User: The target is the DUF7674 domain-containing protein from Sediminibacterium ginsengisoli.

Target sequence: MRFNHLSIDEVFKLLTQFNSDLNKFFAQYLQQEYSDLEKERLYYLDIAEIGRFIISNIETKTHIFTNFFVQVELILSNCDTDIENLVVVGLFESLQNSSSGKVDYHTYFDKWLLPVSKDKWNRLIDQWEGQKLTRD

Starting minibinder sequence: SPRAKRRLLKTVDRAMKKHRVSLGYLMGLYERFQEDKAAGRPLEEIAEEIRRQARRAGISEEDIDELIEAFKAV

Folding the sequences together gives this model.
Amino acid sequence: MRFNHLSIDEVFKLLTQFNSDLNKFFAQYLQQEYSDLEKERLYYLDIAEIGRFIISNIETKTHIFTNFFVQVELILSNCDTDIENLVVVGLFESLQNSSSGKVDYHTYFDKWLLPVSKDKWNRLIDQWEGQKLTRD
Amino acid sequence: SPRAKRRLLKTVDRAMKKHRVSLGYLMGLYERFQEDKAAGRPLEEIAEEIRRQARRAGISEEDIDELIEAFKAV
């Protein structure tokens, strides 16, 4: 683990630059969402878009998942609490939510989730299922 | 409106960061608000139900107020 303090820009670079299609997708997303220079970056929504892109590849391009989840593990092993929250609440929730109805997120990603990621992934499932809306 | 939509997105992003709540949860609150509004429920009744849910999730009263106002504006 060579990174002891990642900036938020470094996080997004690690998550997107390893794959040309993902990098192009995210660059286009940023241009569309932030072409107005006065717009504040909404990082939790931005990282959720990366999650949706990953899930769109679930049927045809899962070979990119190995490298993607290696980057995620690197980030989670070398980050502060703010970056951890961004990855867990923003990215993992997006992956779990977007995979619903396609694959079972409880087990499907086990072949790619490395140890730190797997622990936080499972803890998020418990949190997410505890937050379900009720009718009263 | 584009301005109202942007306000909603900013409020949602802030709540995710500040309170560690999921996007799915917050959009679920939004969808419930819109469904109940479309069904003709009084806005104050809908808002009070949303407040109860959001308090259980640990969202501050300030951010609950902003979420409800953003939901109304869209």
């Amino acid at each position: 683990m060579r990174f002891n303090h990642l900036s938020i820009d470094e996080v997004f670079k690690l998550l997107t630059q390893f794959n040309s299609d993902l990098n192009k997708f995210f660059a286009q997303y940023l241009q569309q969402e932030y072409s107005d220079l006065e717009k504040e970056r909404l990082y939790y929504l931005d990282i959720a878009e990366i999650g949706r892109f990953i899930i769109s590849n679930i049927e045809t391009k899962t070979h990119i998942f190995t490298n993607f989840f290696v980057q995620v593990e690197l980030i989670l092993s070398n980050c502060d609490t703010d970056i951890e929250n961004l990855v867990v609440v923003g990215l993992f929730e997006s992956l779990q939510n977007s995979s619903s109805g396609k694959v079972d997120y409880h087990t499907y990603f086990d072949k790619w989730l490395l140890p730190v990621s797997k622990d936080k992934w499972n803890r998020l499932i418990d949190q997410w299922e505890g937050q379900k809306l009720t009718r009263d | 409106s584009p301005r109202a939509k942007r306000r909603l997105l900013k409020t949602v992003d802030r709540a995710m960061k500040k309170h560690r709540v999921s996007l799915g949860y917050l959009m679920g609150l939004y969808e419930r608000f819109q469904e109940d509004k479309a069904a003709g429920r009084p806005l104050e009744e809908i808002a009070e139900e949303i407040r109860r849910q959001a308090r259980r999730a640990g969202i501050s009263e300030e951010d609950i107020d902003e979420l409800i106002e953003a939901f109304k504006a869209v």

Model: All structures and outcomes here are model predictions, untested by experiment.

User: The first trial is Arg41Ala+Glu49Ala. The binder's loop residue Arg41 sits near the target's like-charged Arg135, while Glu49, in helix 3, grazes target Thr134, Arg135 and Asp136. How would binding shift?

Model: It is predicted to stay about the same, so the start remains the running best. Neither alanine makes steady contact, suggesting that these positions matter little here or that their effects cancel.

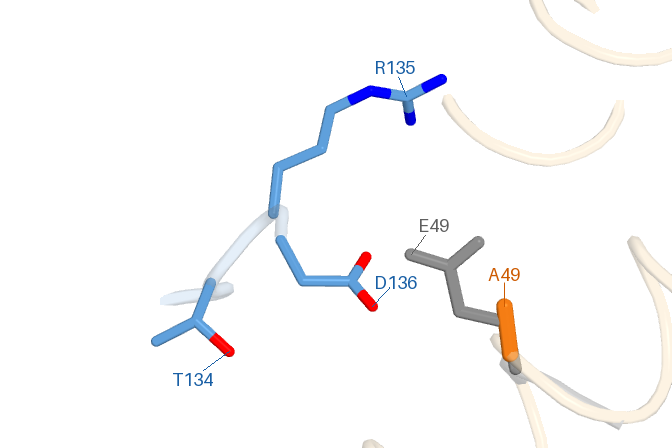
Glu49Ala near target Thr134, Arg135 and Asp136, with the old side chain gray, the new one orange and target residues blue. Throughout, dashed lines are the polar contacts of just the one model drawn; the text follows the consensus of the predictions, so the two can differ.

User: Next is Leu9Tyr+Arg56Asn. Binder Leu9, in helix 1, rests against target Leu45, and Arg56, in helix 3, hydrogen-bonds to target Thr134. Does binding improve on the running best?

Model: No, predicted binding is on a par, and neither mutation is kept. Tyr9 still meets target Leu45, though binder Asp13 stops packing there. Asn56 loses its hydrogen bond, apparently at little cost.

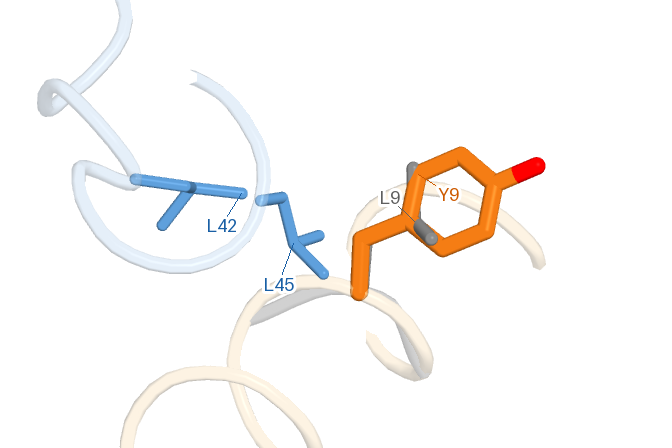
Leu9Tyr beside target Leu42 and Leu45.

User: Binder Ser22, in the loop before helix 2, touches target Glu93, and Tyr25, in that helix, lies against target Gln131 and Leu133. Is Ser22Gly+Tyr25Phe a downgrade?

Model: No, it is a predicted upgrade and becomes the running best. Phe25 keeps both contacts, Gly22 only brushes target Val89 and Glu93, and binder Leu23 gains a backbone hydrogen bond to Glu93. Glycine may let the loop settle closer, though either mutation could be responsible.

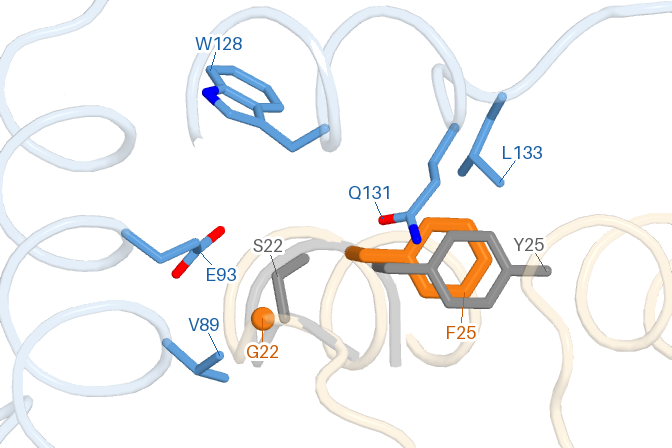
Ser22Gly and Tyr25Phe with target Val89, Glu93, Gln131 and Leu133.

User: Binder Met16, in helix 1, contacts target Tyr44. Arg32, in helix 2, hydrogen-bonds to the backbone of target Thr134 and packs against Leu133 and the like-charged Arg135. Does Met16Ile+Arg32Ile gain affinity?

Model: Yes, predicted affinity improves, and both mutations carry forward. Ile16 stays on target Tyr44, while Ile32 retains only the Arg135 contact. Removing charge repulsion plausibly outweighs the lost hydrogen bond, although Ile16 may also contribute.

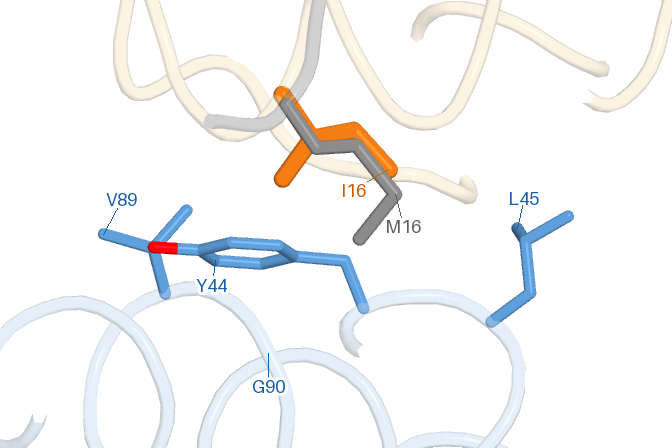
Met16Ile among target Tyr44, Leu45 and Val89.

User: Binder Lys10, in helix 1, leans on target Leu42, and the backbone of Gly24, in helix 2, hydrogen-bonds to target Glu93. Does Lys10Leu+Gly24Asn weaken the interaction?

Model: Yes, the modelled interaction weakens sharply, so the pair is dropped. Both contacts survive and Asn24 adds one with target Asn97, so contacts alone don't explain it. A side chain may crowd the spot where glycine fits.

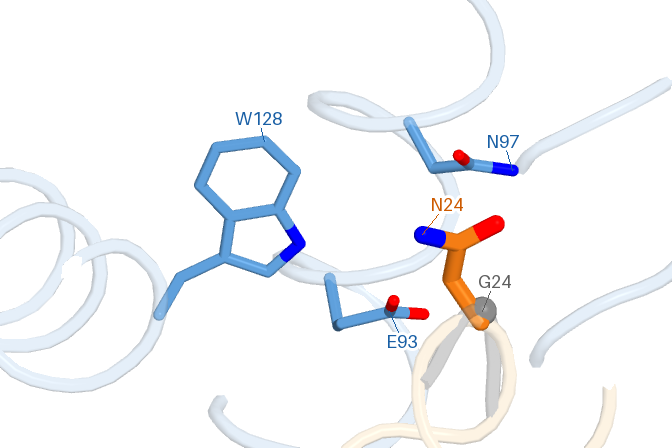
Gly24Asn near target Glu93, Asn97 and Trp128.

User: Binder loop residue Arg20 touches target Asn85 and Val89 and makes a backbone hydrogen bond to Gln127. Asp36, in helix 2, forms a salt bridge with target Arg135. How would Arg20Met+Asp36Glu shift binding?

Model: The prediction shows essentially no shift, and the running best stands. Both replacements preserve those contacts, and binder Gln53 gains packing against target Thr134. Position 20 seems able to do without its charge.

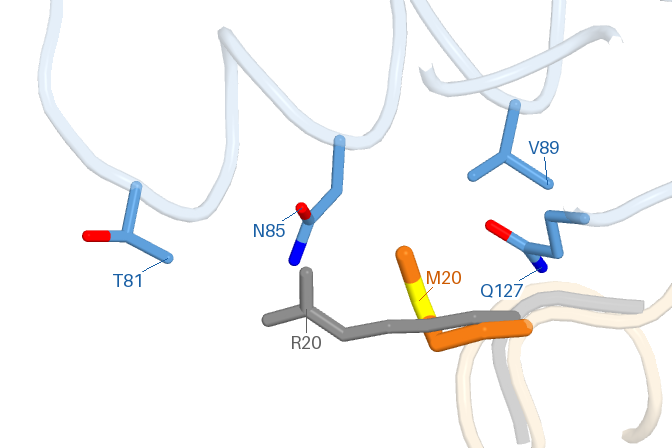
Arg20Met with target Asn85, Val89 and Gln127.

User: Binder Ile16 sits against target Tyr44, and Leu23, in helix 2, against target Leu45. Does Ile16Leu+Leu23Arg improve binding?

Model: No, predicted binding declines steeply, and both are discarded. Leu16 reaches target Tyr44 and Val89, but Arg23 only skims Leu45 and nearby residues. Putting a charge into a hydrophobic contact is the likelier cause.

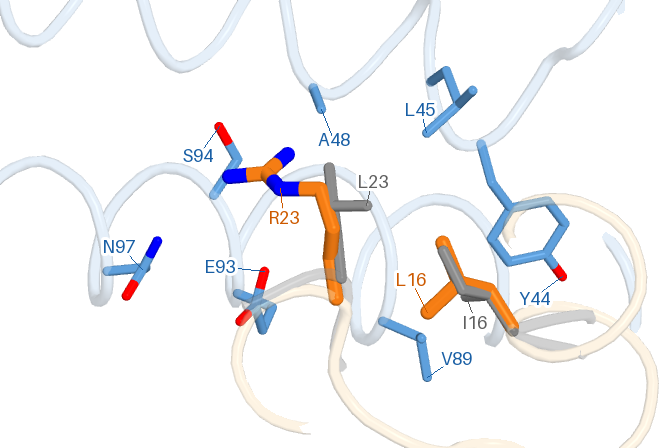
Ile16Leu and Leu23Arg near target Tyr44, Leu45, Val89 and Glu93.

User: Binder Lys17, in helix 1, lies along target Tyr44, while Arg20 meets target Asn85, Val89 and Gln127. Is Lys17Leu+Arg20Lys a downgrade?

Model: Yes, a large predicted downgrade, and it is not kept. The binder has no reliable placement, so there are no new contacts to interpret. Since position 20 tolerates methionine, losing Lys17 is suspect, but Lys20 cannot be cleared.

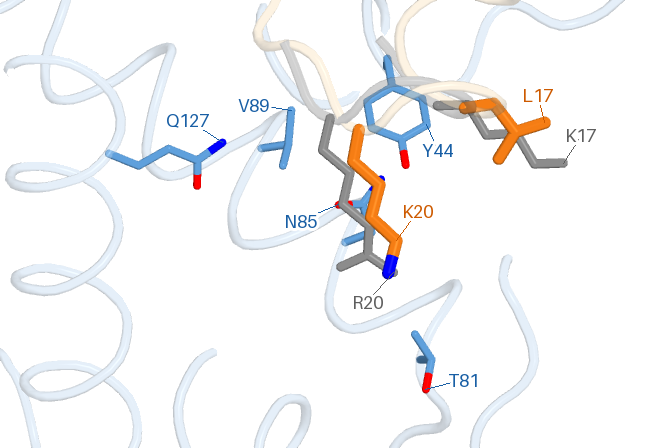
Lys17Leu and Arg20Lys with target Tyr44, Asn85, Val89 and Gln127.

User: Binder Leu23 contacts target Leu45. Gln53, in helix 3, touches target Leu133 and hydrogen-bonds to Thr134. Does Leu23Val+Gln53Glu raise affinity?

Model: No, predicted affinity falls greatly, and the running best stays. Val23 contacts target Leu45 and Ala48, with a backbone hydrogen bond to Glu93, but Glu53 has no lasting contact. An acid may fit poorly near target Asp136, or valine may fill leucine's space less well.

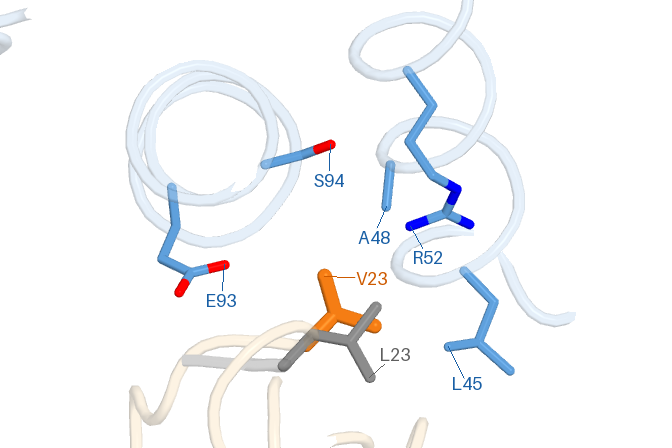
Leu23Val among target Leu45, Ala48 and Glu93.

User: Binder Lys5, in helix 1, has no steady partner, and Gln53 meets target Leu133 and Thr134. Does Lys5Arg+Gln53Asn weaken the interaction?

Model: No, the modelled interaction tightens, making this the running best. Arg5 forms a salt bridge with target Glu33, while Asn53 keeps Leu133 and hydrogen-bonds to the Thr134 backbone. Either the new charge pair or the shorter amide's fit could explain the gain.

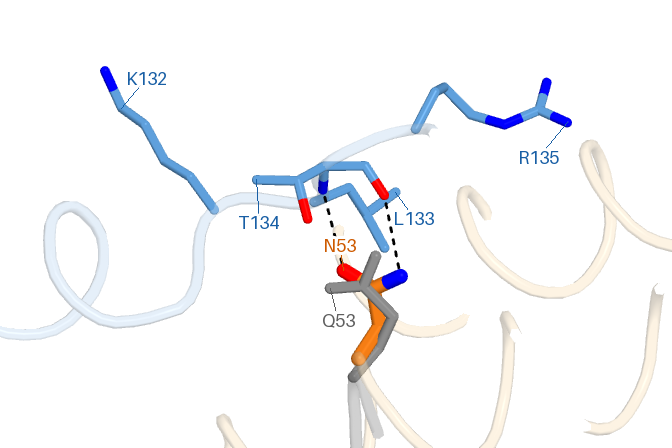
Gln53Asn beside target Leu133 and Thr134.

User: Binder Lys10 rests on target Leu42, and Arg56 hydrogen-bonds to target Thr134. How would Lys10His+Arg56Gln shift binding?

Model: It is expected to hold level, so neither is adopted. His10 keeps target Leu42 and adds a hydrogen bond to Glu40. Gln56 loses contact, but binder Arg52 now hydrogen-bonds to target Thr134, perhaps compensating.

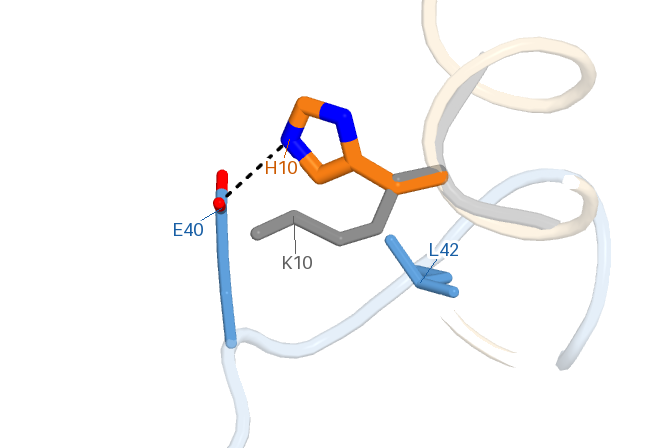
Lys10His with target Glu40 and Leu42.

User: Binder Leu9 packs against target Leu45, and Glu49 now forms a salt bridge with target Arg135. Does Leu9Glu+Glu49Ser improve binding?

Model: No, predicted binding declines, and the pair is set aside. Glu9 still touches target Leu45 but sits near the like-charged Glu33, whose bridge to binder Arg5 disappears. Ser49 loses its bridge too, though binder Glu35 picks up target Arg135. Repulsion at position 9 seems the likelier cause.

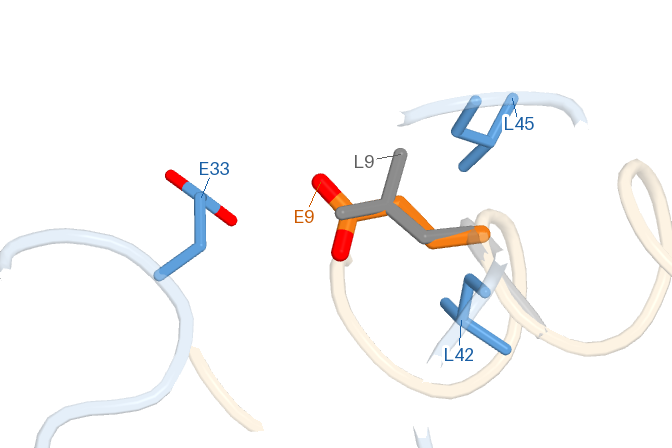
Leu9Glu near target Glu33, Leu42 and Leu45.

User: Binder Leu29, in helix 2, touches target Leu133, and Arg56 hydrogen-bonds to target Thr134. Is Leu29Ala+Arg56Tyr a downgrade?

Model: No, it is predicted to be a lateral move, leaving the running best unchanged. Ala29 just brushes target Leu133, and Tyr56 grazes Gly130. Both original contacts appear dispensable, perhaps because other binder residues also cover Leu133.

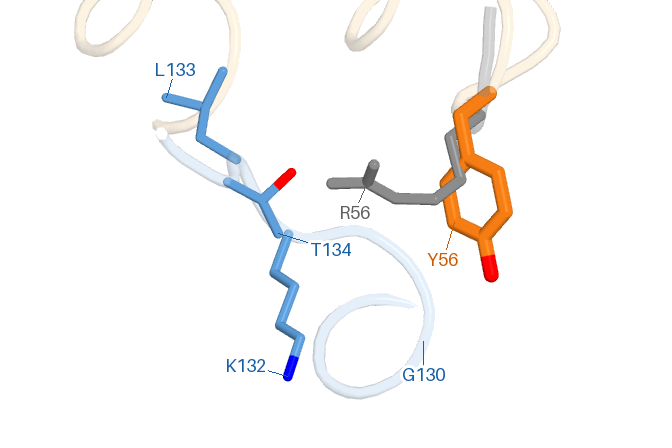
Arg56Tyr near target Gly130, Leu133 and Thr134.

User: Binder Leu9 meets target Leu45. Asp13, also in helix 1, packs against target Leu42 and Leu45 and hydrogen-bonds to the backbone of Tyr43, Tyr44 and Leu45. Does Leu9Met+Asp13Tyr gain affinity?

Model: No, predicted affinity drops drastically, and both are rejected. No dependable bound arrangement emerges. Position 9 tolerates tyrosine, so Asp13Tyr is the likelier cause: a bulky ring cannot mimic a compact carboxylate accepting hydrogen bonds from backbone amides.

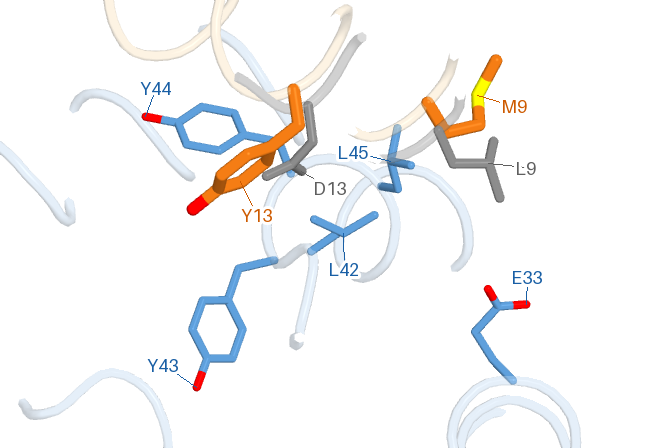
Leu9Met and Asp13Tyr with target Leu42, Tyr43, Tyr44 and Leu45.

User: The backbone of binder Gly22 now hydrogen-bonds to target Gln131, and Ile32 lies against target Leu133 and Arg135. Does Gly22Ile+Ile32Ser weaken the interaction?

Model: Yes, the modelled interaction is far weaker, so neither stays. Ile22 keeps the hydrogen bond and adds contacts with target Glu93 and Trp128, while binder Arg6 and Lys10 gain salt bridges to target Glu38. Ser32 trades its packing for a hydrogen bond to target Arg135. That lost packing, or strain from a branched residue in the loop, may outweigh the additions.

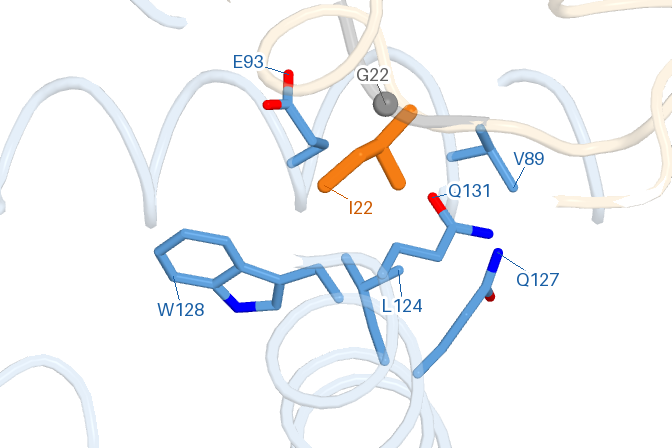
Gly22Ile among target Glu93, Trp128 and Gln131.

User: Binder Lys10 touches target Leu42, and Asp13 holds the target backbone from Tyr43 to Leu45. How would Lys10Arg+Asp13Val shift binding?

Model: It is predicted to weaken severely, and the pair is dropped. Again the binder cannot be placed with confidence. Arginine is a conservative change, whereas valine's side chain cannot hydrogen-bond, which points to the loss of Asp13.

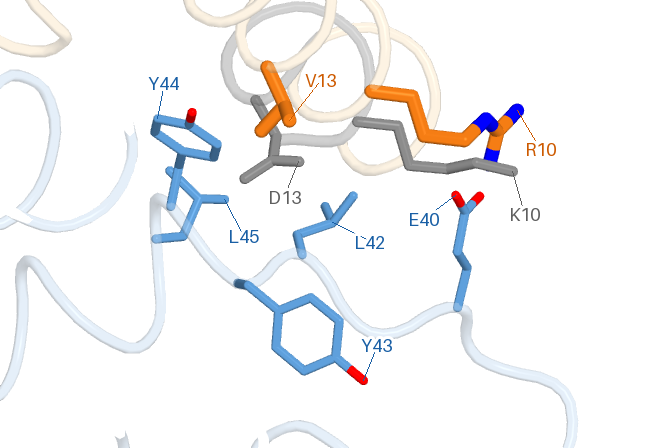
Lys10Arg and Asp13Val with target Leu42, Tyr43, Tyr44 and Leu45.

User: Which design is best overall, and what does this target want?

Model: The best carries Lys5Arg+Met16Ile+Ser22Gly+Tyr25Phe+Arg32Ile+Gln53Asn. It is predicted to bind far better than the start, with a confidently modelled interface.

Final sequence: SPRARRRLLKTVDRAIKKHRVGLGFLMGLYEIFQEDKAAGRPLEEIAEEIRRNARRAGISEEDIDELIEAFKAV

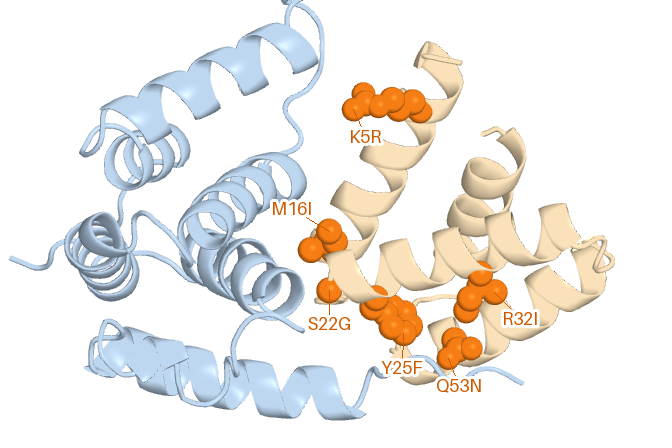
The final complex, with the target pale blue, the binder pale orange and side chains that differ from the start as orange spheres.

Because every trial pairs two mutations, individual roles remain inferences. The predictions favor binder Asp13 anchored to the target backbone at Tyr43 to Leu45, with Ile16 and Lys17 against target Tyr44 and Leu23 against target Leu45. They favor glycine at binder positions 22 and 24, near target Glu93, and Arg5 paired with target Glu33. Along the target's Gln131 to Arg135 stretch, they favor hydrophobic binder residues Phe25 and Ile32 and a neutral amide at 53. Binder positions 29, 41 and 56 appear forgiving.

The predictions argue against replacing binder Asp13, adding bulk at 22 or 24, or placing an acid at 9 or 53, arginine at 23 or 32, or serine at 32, even when a change brings extra contacts.